# Side-chain edits in a minibinder against a DUF192 domain

The target was a DUF192 domain-containing protein from Pseudidiomarina, possibly represented here by a single domain.

Target sequence: MKQGRFILYHNNHCLWNDVLVMESFPQRLLGMLHQSGIPRQRAYWFPRCSAIHSWGMRFAIDVVGLNKQQQIVAVHRNIQPGRVIHIPAAASVIECEAGYPLPLESWQGFNLQFIQKEVTYG

Starting binder, 85 residues: LAEYYARLLVERFEELRRLYEEFEEEEDYEMDFVRNLFDQAEDFVDYVLNGNGDYGIRSEEQLIAVMRYVIMVIEKLIEILRRRQ

Predicted starting complex, target first:
């Protein structure tokens, strides 16, 4: 499973330092077992996705849609369990902590960059 | 108990597949969403039956939890498809 961080490209500001790249919804559930919410520095990134569902979730989430250039094109806050959100302009989707404390909406149109964490052998 | 959920998973997935075939060629946002989840469920069923793929499951408890979740998603997809009939 790929892991890394997302930064704002123009100034290197880190949005999430612990991003997990998700390929499927069964993987998402396994990553969220026994959690009461997504931790602040954690995000789940679905690289080929234009919709999300919160079926079976036990907590709310914030959602960010990215286009093919990884520009922010949508921000949906406080999505409750049991919902489906379609984001037609998105090529990928980020799920993160509900009430994410930074002004994601003011960054619409800005490029994000995923920086993959290298595997370290000790 | 894992064996029970594996049989239920396969049964519910095959019902989903039968419904899905009616709508497989339709192009709209809802069917794009359904198709994506159908493919992911199909891959997970293949994992359960044949061991193909890797989900990071390390215990029978985790396997049961994930199977129950996939069954729930399958039921949601069946609901969507039945509404379209």
């Amino acid at each position: 499973m790929k892991q890394g961080r997302f930064i704002l490209y123009h100034n290197n500001h880190c949005l999430w330092n612990d991003v997990l790249v998700m390929e499927s919804f069964p993987q998402r559930l396994l990553g969220m077992l026994h959690q009461s919410g997504i931790p602040r520095q954690r995000a789940y990134w679905f690289p080929r996705c234009s919709a999300i569902h919160s079926w079976g979730m036990r907590f709310a989430i914030d959602v960010v849609g990215l286009n093919k250039q990884q520009q922010i094109v949508a921000v949906h806050r406080n999505i409750q369990p049991g919902r489906v959100i379609h984001i037609p302009a998105a090529a990928s989707v980020i799920e993160c902590e509900a009430g994410y404390p930074l002004p994601l909406e003011s960054w619409q149109g800005f490029n994000l960059q995923f920086i993959q964490k290298e595997v370290t052998y000790g | 108990l894992a064996e029970y959920y594996a049989r239920l998973l396969v049964e519910r997935f095959e019902e989903l597949r039968r419904l899905y075939e009616e709508f497989e060629e339709e192009e709209d946002y809802e069917m794009d969403f359904v198709r994506n989840l159908f493919d992911q469920a199909e891959d997970f069923v293949d994992y359960v039956l044949n061991g193909n793929g890797d989900y990071g499951i390390r215990s029978e408890e985790q396997l049961i939890a994930v199977m129950r979740y996939v069954i729930m998603v399958i039921e949601k997809l069946i609901e969507i498809l039945r509404r379209r009939q």

The target's site comprised a helical stretch bearing Phe25, Pro26, Leu29 and Leu30, strand residues including Ala51, His53, Val84 and His86, and loop residues including Trp55. The binder faced it with its second and third helices. All structures and outcomes were computed, not measured, each effect coming from a comparison of predicted interfaces. Every trial edited the baseline, the best design up to that point.

## Glutamate in place of Gln40, leucine in place of Tyr69

For the Glu40/Leu69 variant, predicted binding improved, and it became the baseline. Glu40 preserved the glutamine's packing on target Ser24 and Phe25 and its hydrogen bond to the Phe25 backbone. Leu69 retained only target Leu29, giving up Phe25 and hydrogen bonds to Arg28 and the Trp55 backbone. The smaller residue may have let the helices settle, since binder Ala41 and Ala65 gained contacts.

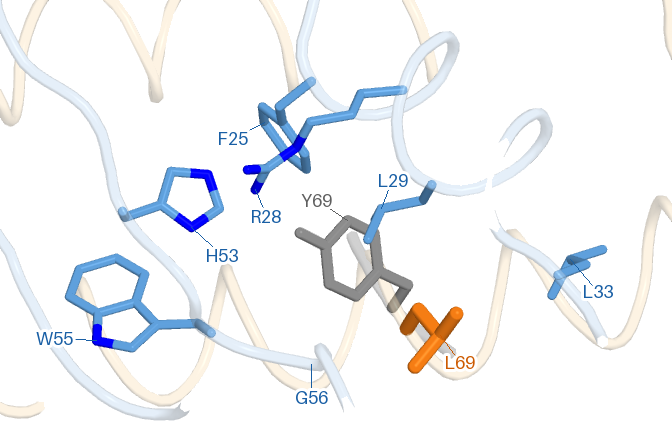
Leucine (orange) in place of Tyr69 (gray), with target residues including Phe25, Arg28 and Leu29 in blue. Here and below, any dashes link polar atoms that lie close in one sampled model; the text counts only contacts that most of the models share.

## Arginine in place of Phe33, leucine in place of Glu40

Arg33 with Leu40 was predicted to weaken binding greatly, and no reliable complex emerged. Phe33 had lain against target Ala51, His53, Trp55, Val84 and His86, a patch probably ill suited to a charge, while leucine could not supply the side-chain hydrogen bond of Glu40.

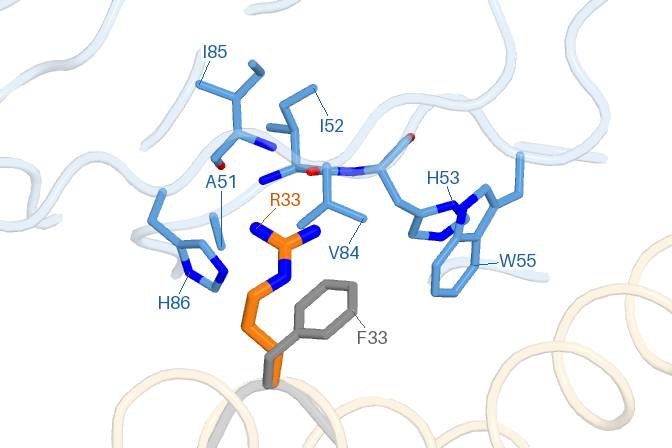
Arginine in place of Phe33, overlaid on the earlier pose, near target His53, Trp55 and Val84.

## Glutamate in place of Ala65

Predicted affinity following this edit increased relative to the baseline, and Glu65 was carried forward. Like alanine, it packed on target Leu33, but its longer, polar side chain also hydrogen-bonded to target His34, the likely source of the gain.

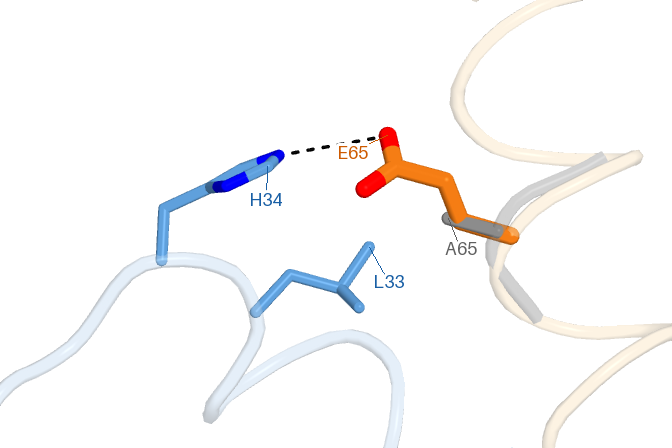
Glutamate in place of Ala65, beside target Leu33 and His34.

## Isoleucine in place of Glu40, glutamate in place of Lys76

For the Ile40/Glu76 variant, modelled binding deteriorated sharply, with no dependable pose. Isoleucine could not reproduce the bond to the target's Phe25 backbone, and glutamate reversed the charge of a residue that had rested on target Trp55. Either could have been responsible.

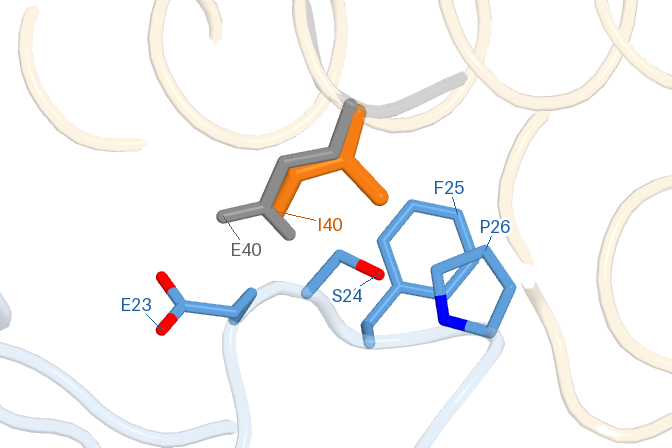
Isoleucine in place of Glu40, overlaid on the earlier pose, near target Ser24 and Phe25.

## Leucine in place of Arg58, isoleucine in place of Val73

Leu58 with Ile73 was predicted to weaken binding substantially. Leu58, in a loop, only grazed target Leu30, where arginine had made no stable contact. Ile73 added target His53 to the valine's partners, Phe25 and Trp55. Binder Glu40 exchanged its backbone hydrogen bond for a salt bridge to target Arg28, suggesting that the extra bulk had shifted the interface.

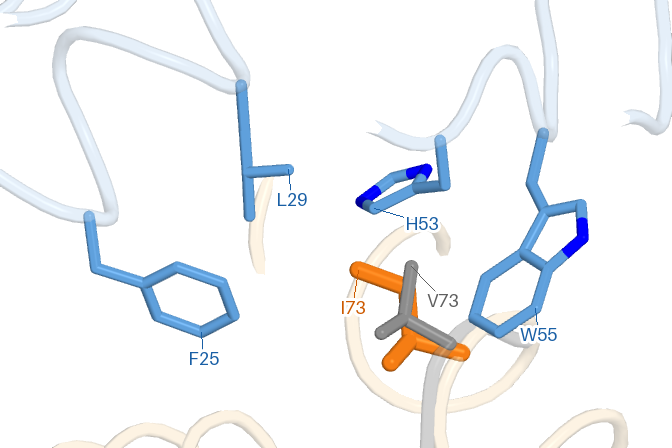
Isoleucine in place of Val73, among target Phe25, His53 and Trp55.

## Threonine in place of Glu40, methionine in place of Phe44

Expected affinity after these edits fell far below the baseline. Met44 kept the phenylalanine's contact with target Pro26. Thr40 touched target Phe25 and Pro26 but lost Ser24 and the backbone hydrogen bond, perhaps because it was too short.

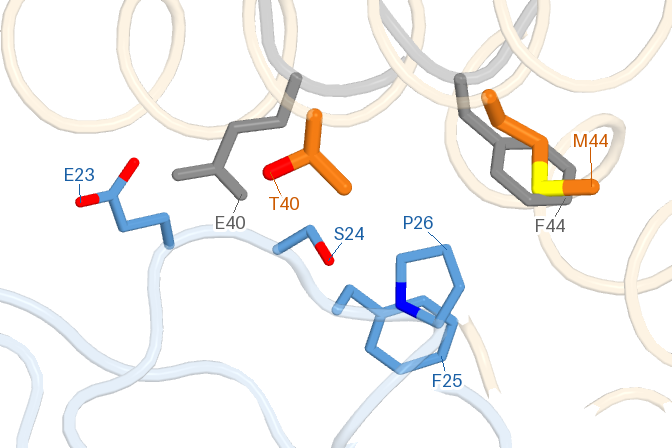
Threonine in place of Glu40 and methionine in place of Phe44, near target Phe25 and Pro26.

## Glutamate in place of Gln62, tyrosine in place of Leu69

For the Glu62/Tyr69 variant, predicted binding deteriorated. Packing on target Leu30 dwindled to a light touch at position 62. Tyr69 regained target Phe25 and the bond to the Trp55 backbone, but binder Glu65 lost its bond to target His34, which may have outweighed them.

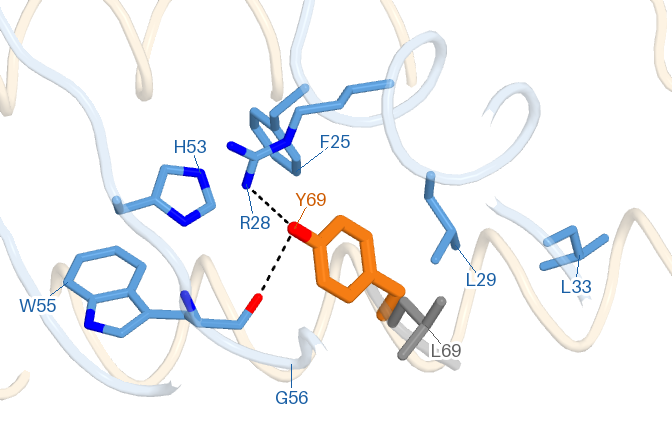
Tyrosine in place of Leu69, near target Phe25, Leu29 and Trp55.

## Methionine in place of Phe33, leucine in place of Val73

Met33 with Leu73 greatly weakened modelled binding, leaving the pose uncertain. Both original residues had packed on target Trp55. Methionine lacked the flat ring of Phe33, and leucine may have crowded the space that valine had filled.

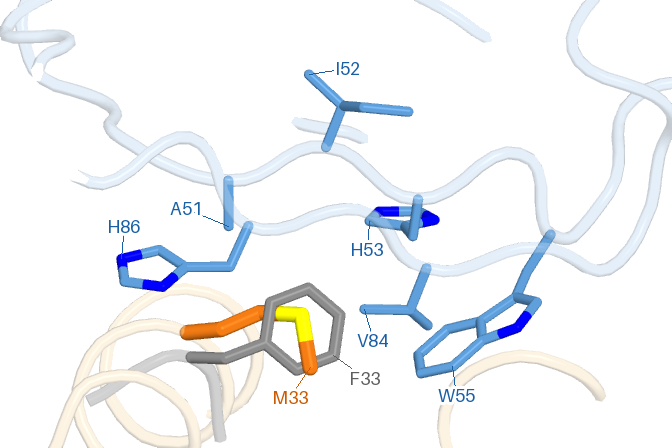
Methionine in place of Phe33, with target His53, Trp55 and Val84.

## Arginine in place of Lys76

Predicted affinity following this edit was maintained, and the baseline kept lysine. Both residues packed on target Trp55, as might be expected of long, positively charged side chains beside an aromatic ring.

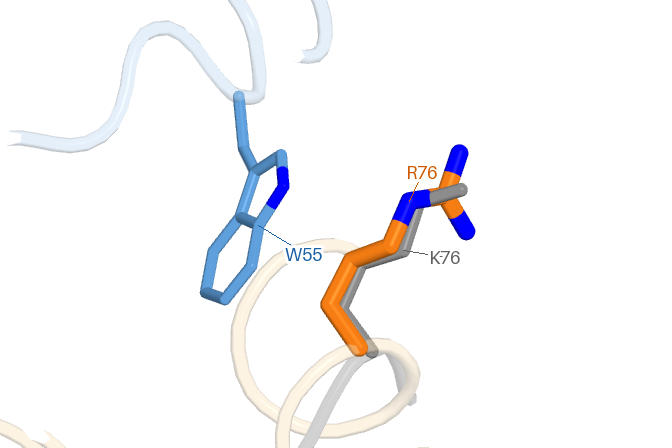
Arginine in place of Lys76, against target Trp55.

## Tyrosine in place of Phe33, threonine in place of Arg58

For the Tyr33/Thr58 variant, computed binding deteriorated. Neither residue at position 58 engaged the target steadily. Tyr33 gained a hydrogen bond to the target's His53 backbone but lost Trp55 and His86, so accommodating the hydroxyl may have cost useful packing.

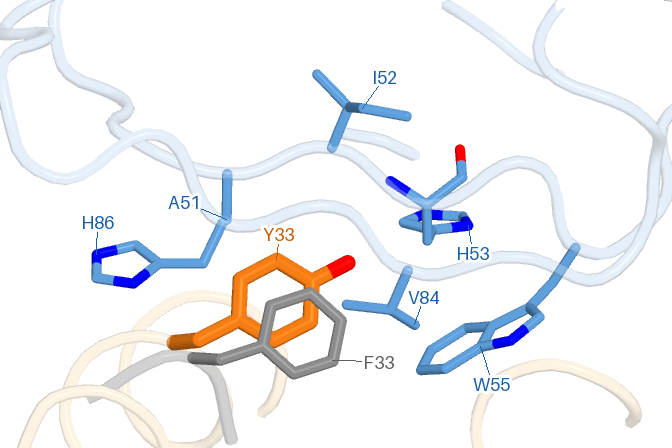
Tyrosine in place of Phe33, near target His53, Trp55 and His86.

## Aspartate in place of Phe33, tyrosine in place of Leu69

Asp33 with Tyr69 was predicted to weaken binding severely. Asp33 hydrogen-bonded to target Ser50 and His86 but kept only Ala51 of the ring's packing partners. Tyr69 added packing on target Phe25 and Pro26 and bonds to Arg28 and His53. These polar contacts apparently could not replace the lost aromatic surface.

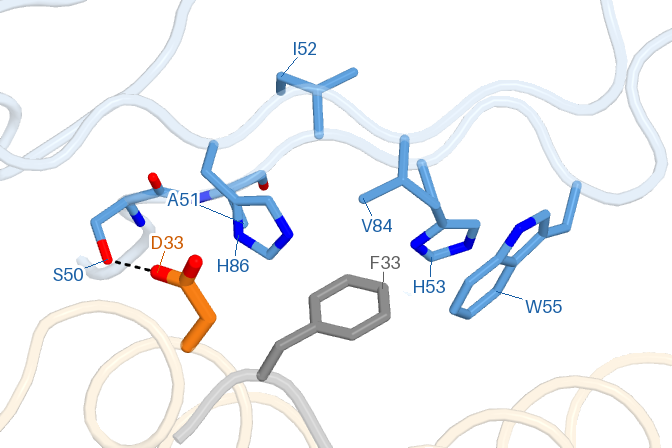
Aspartate in place of Phe33, near target Ser50, Ala51 and His86.

## Phenylalanine in place of Leu37, isoleucine in place of Glu65

Predicted affinity after these edits dropped steeply, and no credible arrangement was found. Leu37 had sat against target Phe25 and His53, where a ring may not have fitted, and Ile65 could not hydrogen-bond to target His34.

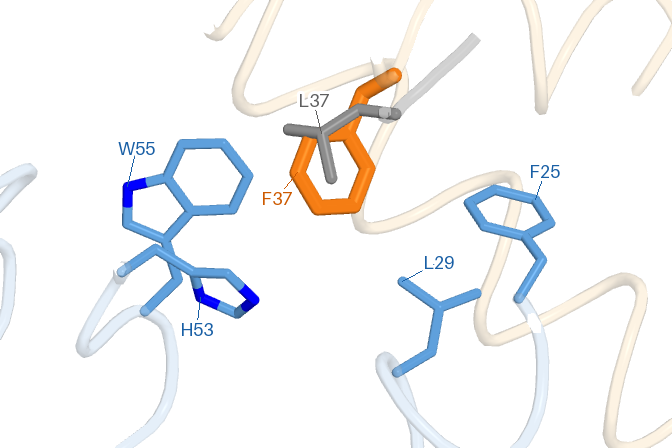
Phenylalanine in place of Leu37, with target Phe25 and His53.

## Glutamine in place of Glu40

For the Gln40 variant, predicted binding remained essentially unchanged, and glutamate stayed. Both packed on target Ser24 and Phe25 and made the same backbone hydrogen bond, so the charge seemed dispensable. This pointed to Leu69 as the likelier source of the first trial's gain.

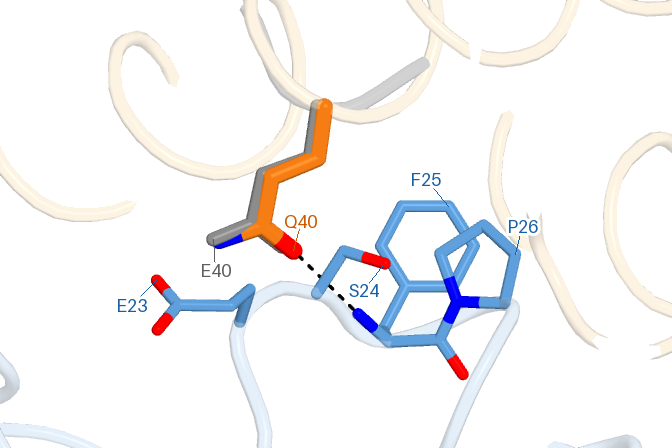
Glutamine in place of Glu40, beside target Ser24 and Phe25.

## Valine in place of Ala41

Val41 was predicted to weaken binding. It still touched target Phe25, but binder Tyr55 lost contact with target Gln27. The branched side chain plausibly needed more room than this position offered.

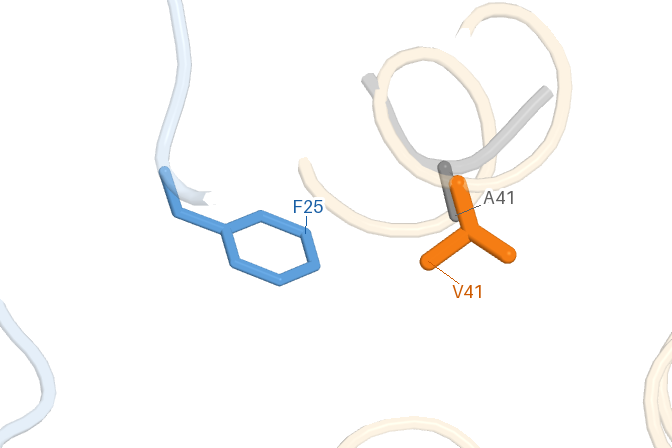
Valine in place of Ala41, against target Phe25.

## Proline in place of Tyr29, arginine in place of Asn36

Expected affinity following these edits increased, and the variant became the baseline. Tyr29 had packed on target Pro88, whereas proline only brushed His86. Arg36 reached the backbone of target Ala51 with a hydrogen bond, where asparagine had made no lasting contact. That bond offered a plausible explanation, although neither edit was tested alone.

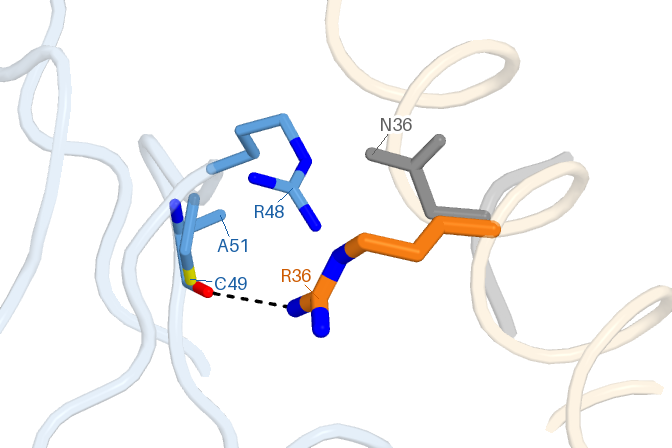
Arginine in place of Asn36, near target Arg48, Cys49 and Ala51.

## Valine in place of Ala2, methionine in place of Val66

For the Val2/Met66 variant, modelled binding stayed about level, and neither edit was kept. Position 2 remained out of steady contact. Met66 extended packing from target Leu30 to Pro26, Leu29 and Leu33, but binder Gln62 lost Leu30, possibly offsetting any benefit.

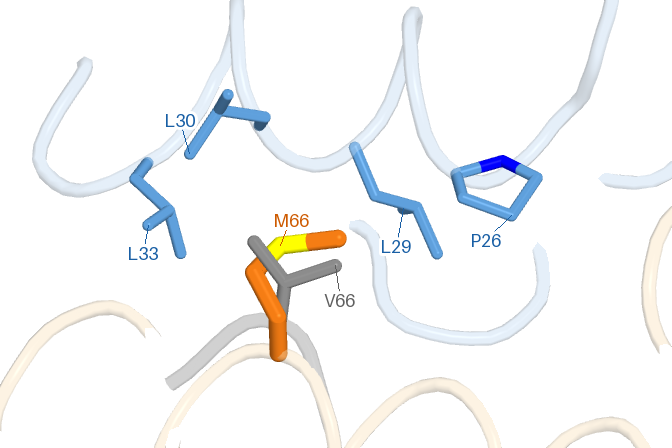
Methionine in place of Val66, among target Pro26, Leu29, Leu30 and Leu33.

## Glutamate in place of Asp32, isoleucine in place of Val73

Glu32 with Ile73 was predicted to weaken binding greatly. Position 32 had no stable target partner before or after. Ile73 added target Leu29 and His53 to Phe25 and Trp55. These contacts did not explain the loss, but every variant enlarging Val73 fared poorly, which suggested crowding.

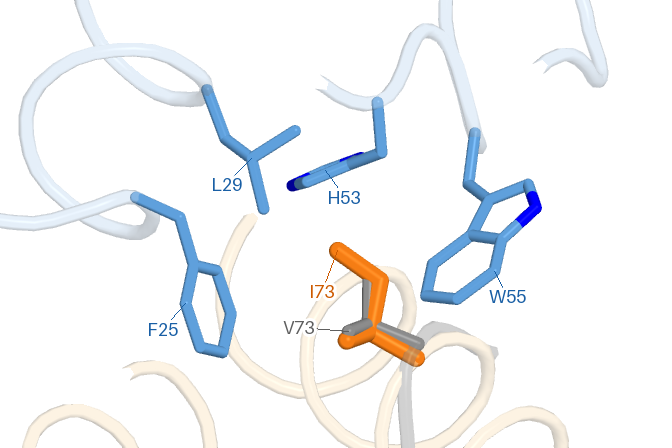
Isoleucine in place of Val73, among target Phe25, Leu29, His53 and Trp55.

## The final design and the target's preferences

The best design carried Pro29, Arg36, Glu40, Glu65 and Leu69. Its interface was confidently modelled, and its predicted binding far exceeded that of the starting binder.

Final sequence: LAEYYARLLVERFEELRRLYEEFEEEEDPEMDFVRRLFDEAEDFVDYVLNGNGDYGIRSEEQLIEVMRLVIMVIEKLIEILRRRQ

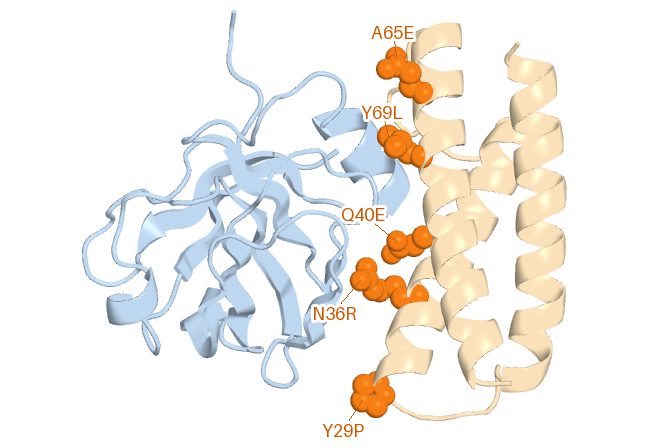
The final complex, with the target pale blue, the binder pale orange and the altered side chains as orange spheres.

The predictions favored a closely fitted hydrophobic core around target Phe25 and Trp55. In the binder, this meant phenylalanine at 33 against the target's strands, leucine at 37 and 69, and compact alanine at 41 and valine at 73. Met72, Leu77, Ile80 and a long basic residue at 76 also covered target Trp55.

Around that core, they favored long polar binder side chains: glutamate or glutamine at 40 for the target's Phe25 backbone, glutamate at 65 for His34, and arginine at 36, accompanied by Pro29, for the Ala51 backbone. They disfavored added bulk at 41 and, on evidence from paired edits only, replacing Phe33, enlarging 37 or 73, restoring tyrosine at 69, or losing the hydrogen bonds at 40 and 65.